The target was 6-carboxy-5,6,7,8-tetrahydropterin synthase from Betaproteobacteria, possibly a single domain of it. The site consisted of a helix and its neighbouring strands and loops, and the starting design was a 94-residue helical minibinder.

Target sequence: MTITRKLEFDAGHRIPDHRSQCRNLHGHRYVLEITLQGDLVETEGAPDRGMVMDFADVKSLANQYLVDLWDHAFLVFEGDTQVRGFLETLPGHKTVVIDRIPTVENLAAIAFNILAEVYDAHYGVNLRLHKVRLYETPNCWAEVVRD

Starting binder sequence: GEEEELKRLVKEFGEAMDELKEIVKDPDDYDKKAAKKQLKKIVKILEKMMKIFGLLEIFYDEEDKKGFMAMIIDSMLRYKGVDFNGAYELIKQL

Backbone model:
């Protein structure tokens, strides 16, 4: 059984290497799709025979450990020191430093790694992160699938 | 030198942003002409600040630069309590 949750956030980024890639982009409405996989557990003879999983925790954990941190932020590559220096002069400006160039594929990979650890800690083997898909635009997305 | 100029520009930016906040405090009903005039002033301040950091040369084109500045402006408005999200559309009209 799989469950999928969609979350949205706004973030800006800059891609320092402008060869053959997308142009430097200002900001995006990102859509994050999170797919978890697990088995339904029914306790026979229990007064409540329904599924015990709380899908609200899937969203709240993703918000707490990823989406709220990136939402309304500028995602800047750590090596982009001029942009970082400039952004540091803007009081209250939300900047998130990323250890890779913040392409949609790298952001998807980072999201997967963070959330896999979060969901493994919370659900153990009962419900595990299977896939992350991150849309930069409705027609442009990157996807990471657990092996 | 540049450090003192930057300090003045940061203060000017903050003051200009406070004025923009009042103009666009109701994002659904605001004076667009006044907002565009104030945005022109803010963009000029931002360009001066970005020049100090050597940032004017890194943008692919003017639309990329406008988008970057628009995102900063909308972010700073949000920090000041206004969820405007309209800076890019107005800046394109300058």
């Amino acid at each position: 059984m799989t469950i999928t949750r969609k979350l949205e956030f706004d973030a800006g980024h800059r891609i320092p290497d402008h060869r053959s890639q997308c142009r430097n982009l200002h900001g995006h409405r990102y859509v994050l799709e999170i797919t978890l996989q697990g088995d339904l557990v029914e306790t026979e003879g229990a007064p409540d025979r329904g599924m015990v999983m709380d899908f609200a925790d899937v969203k709240s954990l993703a918000n707490q450990y990823l989406v709220d941190l990136w939402d309304h932020a500028f995602l800047v590559f750590e090596g982009d020191t001029q942009v970082r220096g400039f952004l540091e002069t803007l009081p209250g400006h939300k900047t998130v430093v990323i250890d890779r160039i913040p392409t949609v594929e790298n952001l998807a990979a980072i999201a997967f790694n963070i959330l896999a650890e979060v969901y493994d800690a919370h659900y153990g083997v009962n419900l595990r992160l299977h896939k992350v898909r991150l849309y930069e635009t409705p027609n442009c997305w990157a996807e990471v699938v657990r092996d | 030198g540049e450090e003192e100029e930057l300090k003045r520009l940061v203060k000017e930016f903050g003051e200009a942003m406070d004025e923009l906040k009042e103009i666009v405090k109701d994002p659904d009903d605001y004076d667009k002409k006044a907002a565009k005039k104030q945005l022109k002033k803010i963009v000029k301040i931002l360009e001066k600040m970005m020049k100090i950091f050597g940032l004017l040369e890194i943008f692919y084109d003017e639309e990329d630069k406008k988008g970057f500045m628009a995102m900063i402006i909308d972010s700073m408005l949000r920090y000041k309590g206004v969820d405007f999200n309209g800076a890019y559309e107005l800046i394109k009209q300058l």

The target helix presented Q82, V83, F86 and T89, followed by a loop running from L90 to H93. Binder helices 1 to 3 and loop residue L55 covered this largely hydrophobic surface, while binder helix 3 also reached target H26, H72 and F74. All structures and binding effects were computed, so they are plausible estimates rather than measurements. Mutations always refer to the binder.

## Trial 1: F53S+I58E+S75K

Of the starting design and its F53S+I58E+S75K variant, the better predicted binder was the starting design. In helix 2, serine kept contact with target F86 but lost the phenylalanine's packing on target G85 and T89 and its backbone hydrogen bond to target Q82. Loop residue E58 formed a salt bridge with target R14, and K75 in helix 3 hydrogen-bonded to the target H72 backbone instead of target H93. Losing the ring may have outweighed these polar contacts, though no mutation was tested alone.

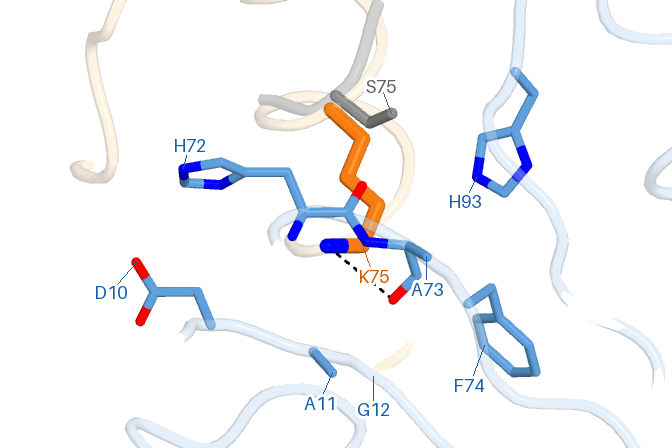
S75K near target H72, A73 and H93, with the old side chain gray, the new one orange and target residues blue. Each close-up shows one of several predicted models, with close polar atoms joined by dashes; the text follows the consensus of the predictions, so the two can differ.

## Trial 2: Y79Q

Predicted binding improved under Y79Q, which was carried forward. At this helix 3 position, tyrosine had rested on target G92, whereas glutamine lay against target K94. Binder S75 also gained a hydrogen bond to the target H72 backbone, and binder V10 and M49 reached target P91 and L90, respectively. The slimmer, flexible side chain may have let the binder settle more closely.

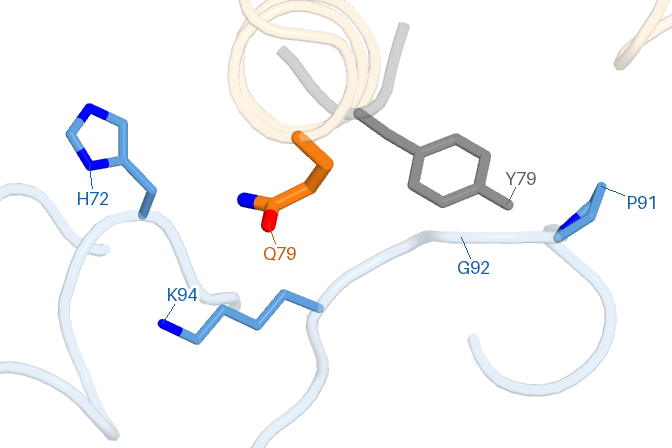
Y79Q beside target H72, G92 and K94.

## Trial 3: Q38E+M76T

The modelled affinity with Q38E+M76T trailed that of the running best. Position 38 in helix 2 made no lasting target contact in either form. In helix 3, M76 had packed against target H93, while the shorter threonine only grazed that loop. Its reduced reach and weaker preference for helices make M76T the likelier cause.

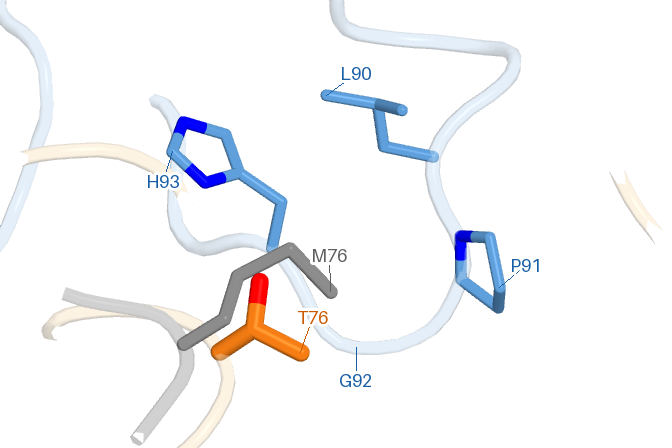
M76T facing the target loop from L90 to H93.

## Trial 4: E63K+D64A+F68D

Between the running best and the E63K+D64A+F68D variant, predictions favored the running best by a wide margin. All three mutations lay in helix 3, where positions 63 and 64 had little or no target contact. Binder F68 had nestled against target F74, V83 and F86, but aspartate touched only target H26 and F74. Binder V10 and M71 also lost contacts. Placing a charge against a hydrophobic cluster probably accounted for much of the drop.

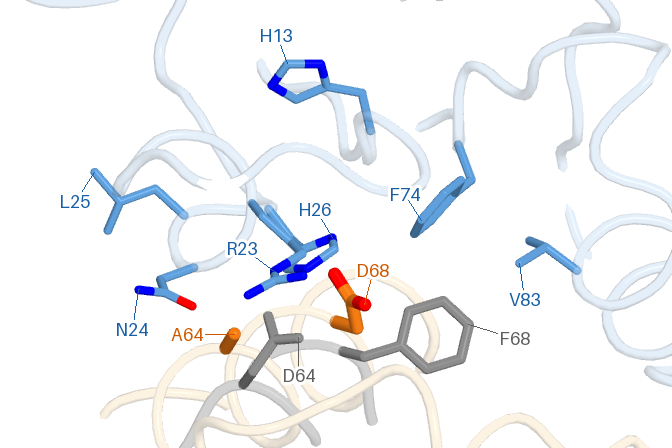
F68D and D64A with target N24, H26, F74 and V83.

## Trial 5: D64E+S75N

Computed binding was essentially preserved under D64E+S75N, and the running best stood. In helix 3, position 64 went from marginal target contact to none that persisted. N75 lost the serine's hydrogen bond to the target H72 backbone, while binder Q79 gained one there, an exchange that may have evened out.

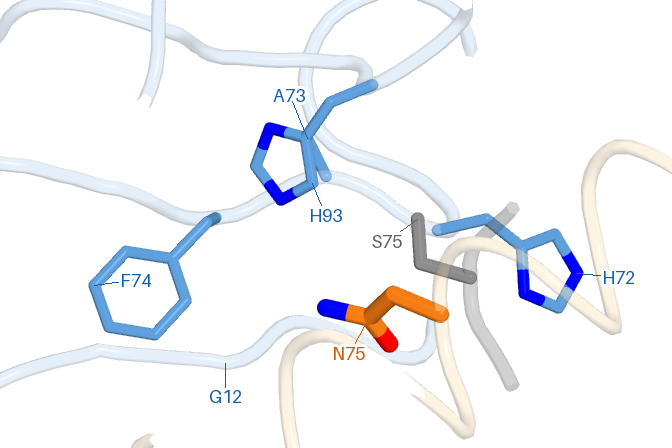
S75N next to target H72, A73 and F74.

## Trial 6: Y60E+R78Y

The predicted affinity conferred by Y60E+R78Y exceeded that of the running best, and both mutations were kept. Loop position 60 gave up packing on target Q21 and only brushed target H18. In helix 3, Y78 stayed against target H72 without the arginine's hydrogen bond, and binder Q79 bonded to that histidine's backbone. An aromatic ring may suit a histidine neighbour, but the two mutations' contributions were not separated.

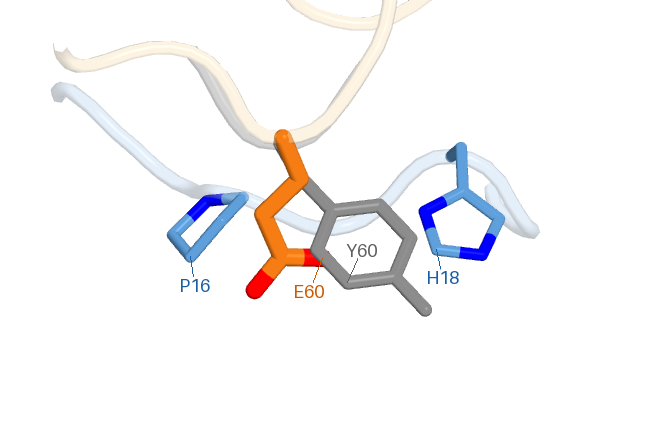
Y60E near target P16 and H18, with the old binder overlaid on the new pose.

## Trial 7: L55G+Y78Q

Of the running best and the L55G+Y78Q variant, the running best was expected to bind far better. Glycine removed the loop leucine's packing against target Q82, V83 and F86. Q78 still touched target H72, but binder Q79 lost its hydrogen bond there, and binder M76 left target L90. The missing hydrophobic side chain and a looser loop plausibly outweighed a new salt bridge between binder D64 and target R23.

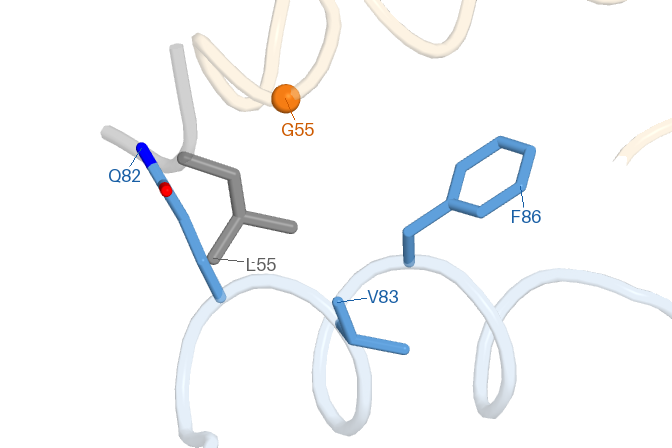
L55G opposite target Q82, V83 and F86.

## Trial 8: F53L+E89V+K92Y

Under F53L+E89V+K92Y, modelled binding was about the same, and the variant was not adopted. Positions 89 and 92 in helix 4 stayed off the interface. L53 retained only the contact with target F86, while binder G54 took over the backbone hydrogen bond to target Q82. Leucine's hydrophobic bulk may have sufficed where the earlier serine's did not.

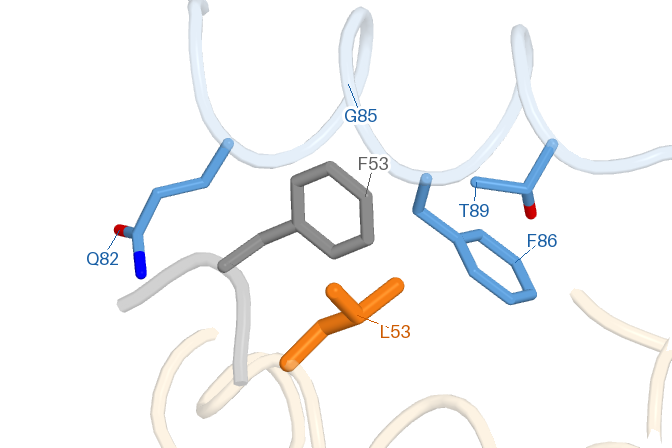
F53L against target Q82, G85, F86 and T89.

## Trial 9: E60L

The computed affinity with E60L roughly equalled that of the running best, so E60 remained. Leucine packed against target R23, whereas glutamate had only skimmed target H18. The added contact brought no evident benefit, suggesting that this loop position was peripheral.

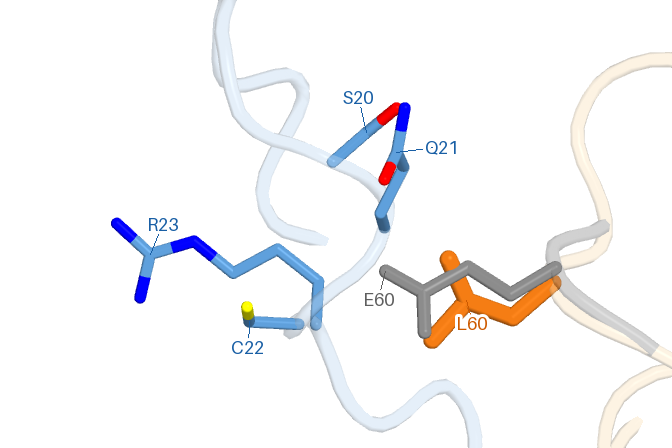
E60L near target Q21 and R23, with the old binder superimposed on the new pose.

## Trial 10: V10S+I58D+S75A

Neither the running best nor the V10S+I58D+S75A variant was clearly the better predicted binder, and nothing was carried forward. In helix 1, S10 traded packing on target P91 for a hydrogen bond to the target T89 backbone. D58 replaced packing on target R14 with a backbone hydrogen bond, and A75 lost the serine's bond to target H72. These gains and losses may have cancelled.

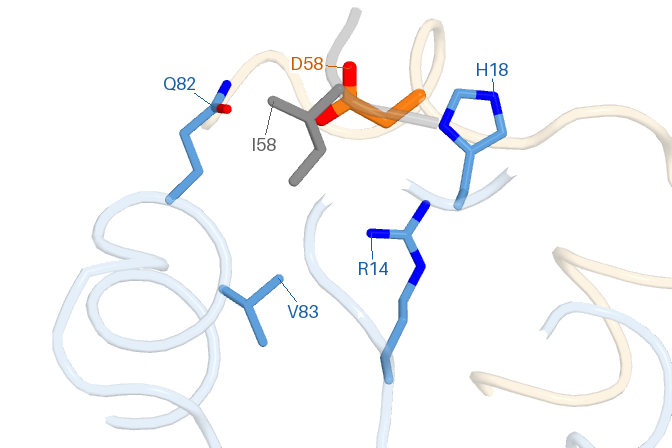
I58D with target R14, H18 and Q82.

## Trial 11: Y78M+Y88H

Predicted binding was impaired by Y78M+Y88H. Methionine still lay against target H72, but binder Q79 lost its hydrogen bond there, as it had in the variant carrying Q78. In helix 4, the smaller H88 gave up the tyrosine's contact with target H26. Either tyrosine could have mattered.

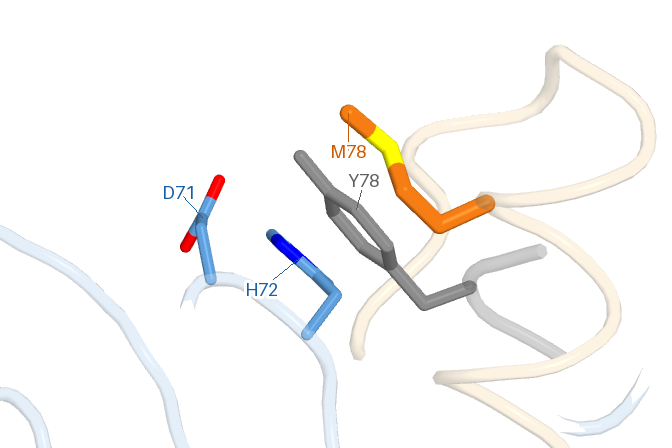
Y78M beside target D71 and H72.

## Trial 12: I72T

The affinity expected from I72T about matched that of the running best, which was retained. In helix 3, isoleucine had contacted target F86, L87, L90 and H93, while threonine made only glancing contact. Binder F68 and M76 gained packing on target L87 and P91, respectively, which may explain how so central a position tolerated a smaller, polar residue.

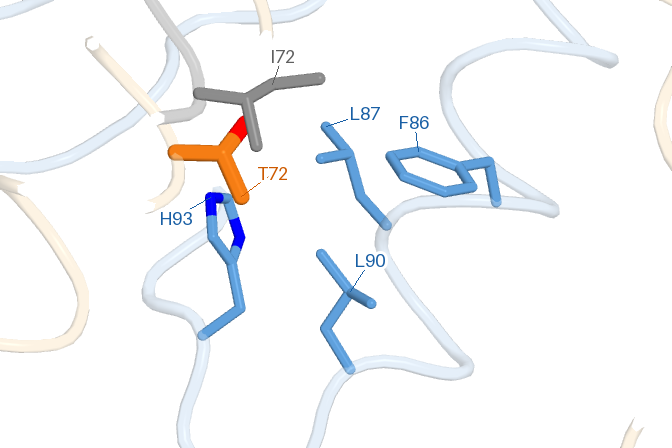
I72T among target F86, L87, L90 and H93.

## Trial 13: F13W+I58K+I72L

Compared with the F13W+I58K+I72L variant, the running best was the better modelled binder. W13 in helix 1 kept target L90 but lost target P91, and L72 lost target L87 and H93. K58 exchanged packing for hydrogen bonds with target R14 and Q82, while bringing a positive charge near that arginine. Because reduced contact at position 72 had been tolerated, the bulkier ring or the added charge may have contributed.

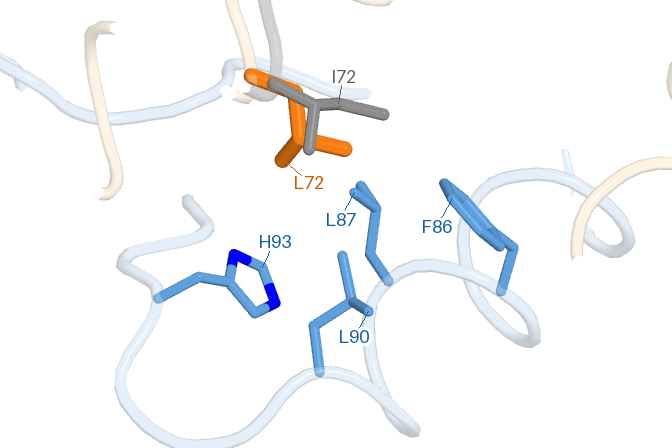
I72L with target F86, L87, L90 and H93.

## Trial 14: G67Y+M76P+Y88H

Computed binding weakened under G67Y+M76P+Y88H. Y67 in helix 3 gained packing on target H26 and G27 and a hydrogen bond to the latter's backbone, but binder H88 and M71 lost contact with target H26. P76 touched target G92 instead of target L90 and H93. Proline may also have distorted helix 3, although its effect was not isolated.

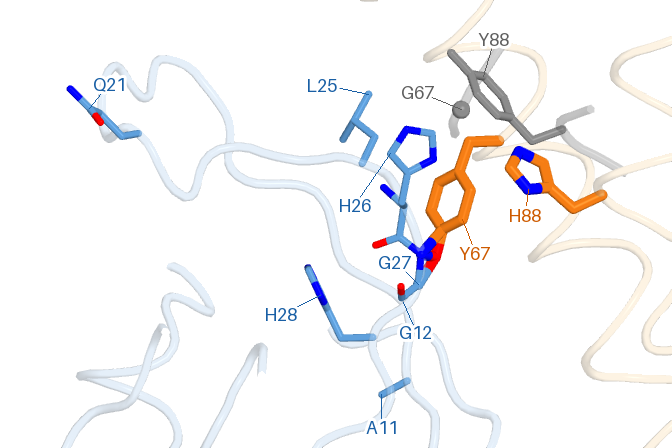
G67Y and Y88H around target L25, H26 and G27.

## Trial 15: M50S+L55Y+E63M

The predicted affinity with M50S+L55Y+E63M fell below that of the running best. In helix 2, S50 scarcely reached target F86, which methionine had packed against. Y55 kept target F86 but lost target Q82 and V83, and position 63 lost only a faint contact with target H26. Thinner coverage of the target helix was the likely cause.

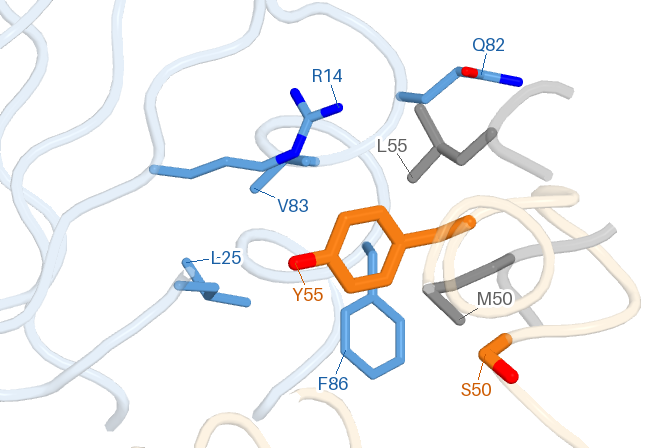
L55Y and M50S near target Q82, V83 and F86.

## Trial 16: L55I+I72V

Between the running best and the L55I+I72V variant, predictions favored neither, and the running best stayed. I55 preserved the leucine's contacts with target Q82, V83 and F86, consistent with a preference for a medium-sized aliphatic residue. V72 kept only target H93, again suggesting that this position tolerated a smaller side chain.

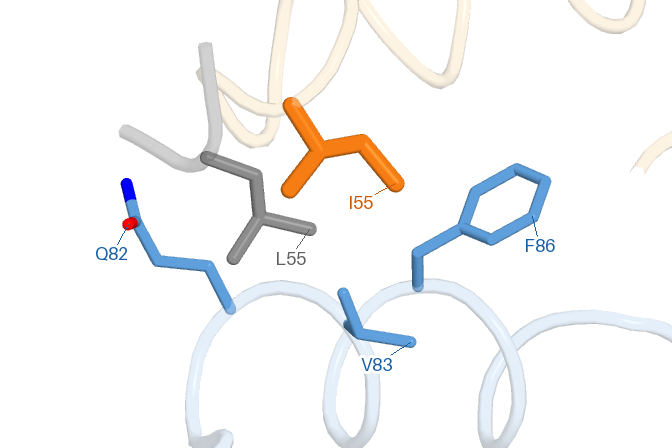
L55I against target Q82, V83 and F86.

## Trial 17: G67A+S75N+Y88F

Modelled binding improved under G67A+S75N+Y88F, and all three mutations were kept. A67 added packing on target L25 and may have steadied helix 3, while F88 maintained contact with target H26. N75 left the target H72 backbone, packed against target H93, and hydrogen-bonded to both that histidine and the target K94 backbone. S75N had made neither bond in trial 5, so any benefit from it probably depended on the surrounding sequence.

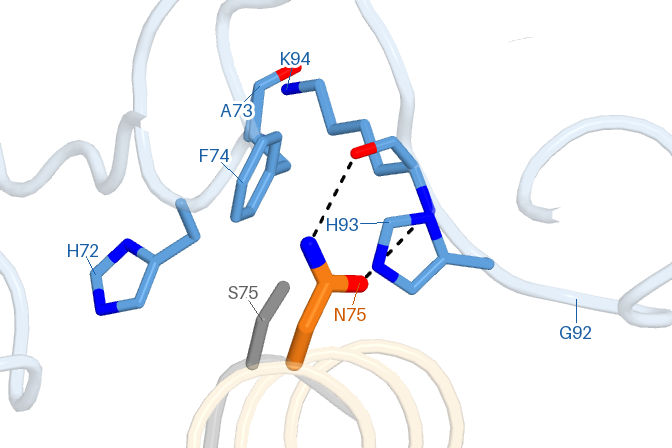
S75N with target H72, H93 and K94.

## The final design and what the target favors

The overall best design carried Y60E+G67A+S75N+R78Y+Y79Q+Y88F. It was predicted to bind far better than the start, and its interface was modelled with confidence.

Final binder sequence: GEEEELKRLVKEFGEAMDELKEIVKDPDDYDKKAAKKQLKKIVKILEKMMKIFGLLEIFEDEEDKKAFMAMIIDNMLYQKGVDFNGAFELIKQL

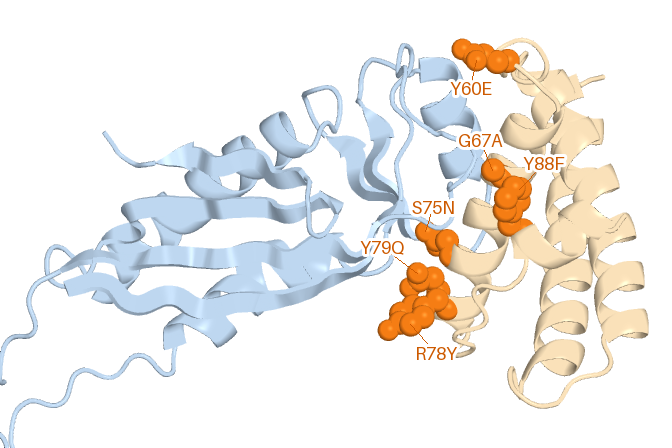
The final complex, with the target pale blue, the binder pale orange and side chains that differ from the start as orange spheres.

The predictions favored hydrophobic coverage of target F74, V83 and F86. This came from phenylalanine at binder position 68, leucine or isoleucine at 55, phenylalanine or leucine at 53, and methionines at 49 and 50. Along the target stretch from L90 to K94, they favored binder F13, M76 and Q79, with N75 in a suitable context. Binder Y78 against target H72, phenylalanine or tyrosine at binder 88 against target H26, and binder A67 against target L25 completed the preferred surface. Only Y79Q showed a predicted gain on its own, so most of these preferences were inferred from combined mutations.

Binder position 60 accepted glutamate or leucine, and position 72 accepted valine or threonine. The predictions argued against aspartate at binder 68, glycine or tyrosine at 55, serine at 50 or 53, threonine or proline at 76, and histidine at 88. New salt bridges did not rescue variants that had lost packing on the target helix.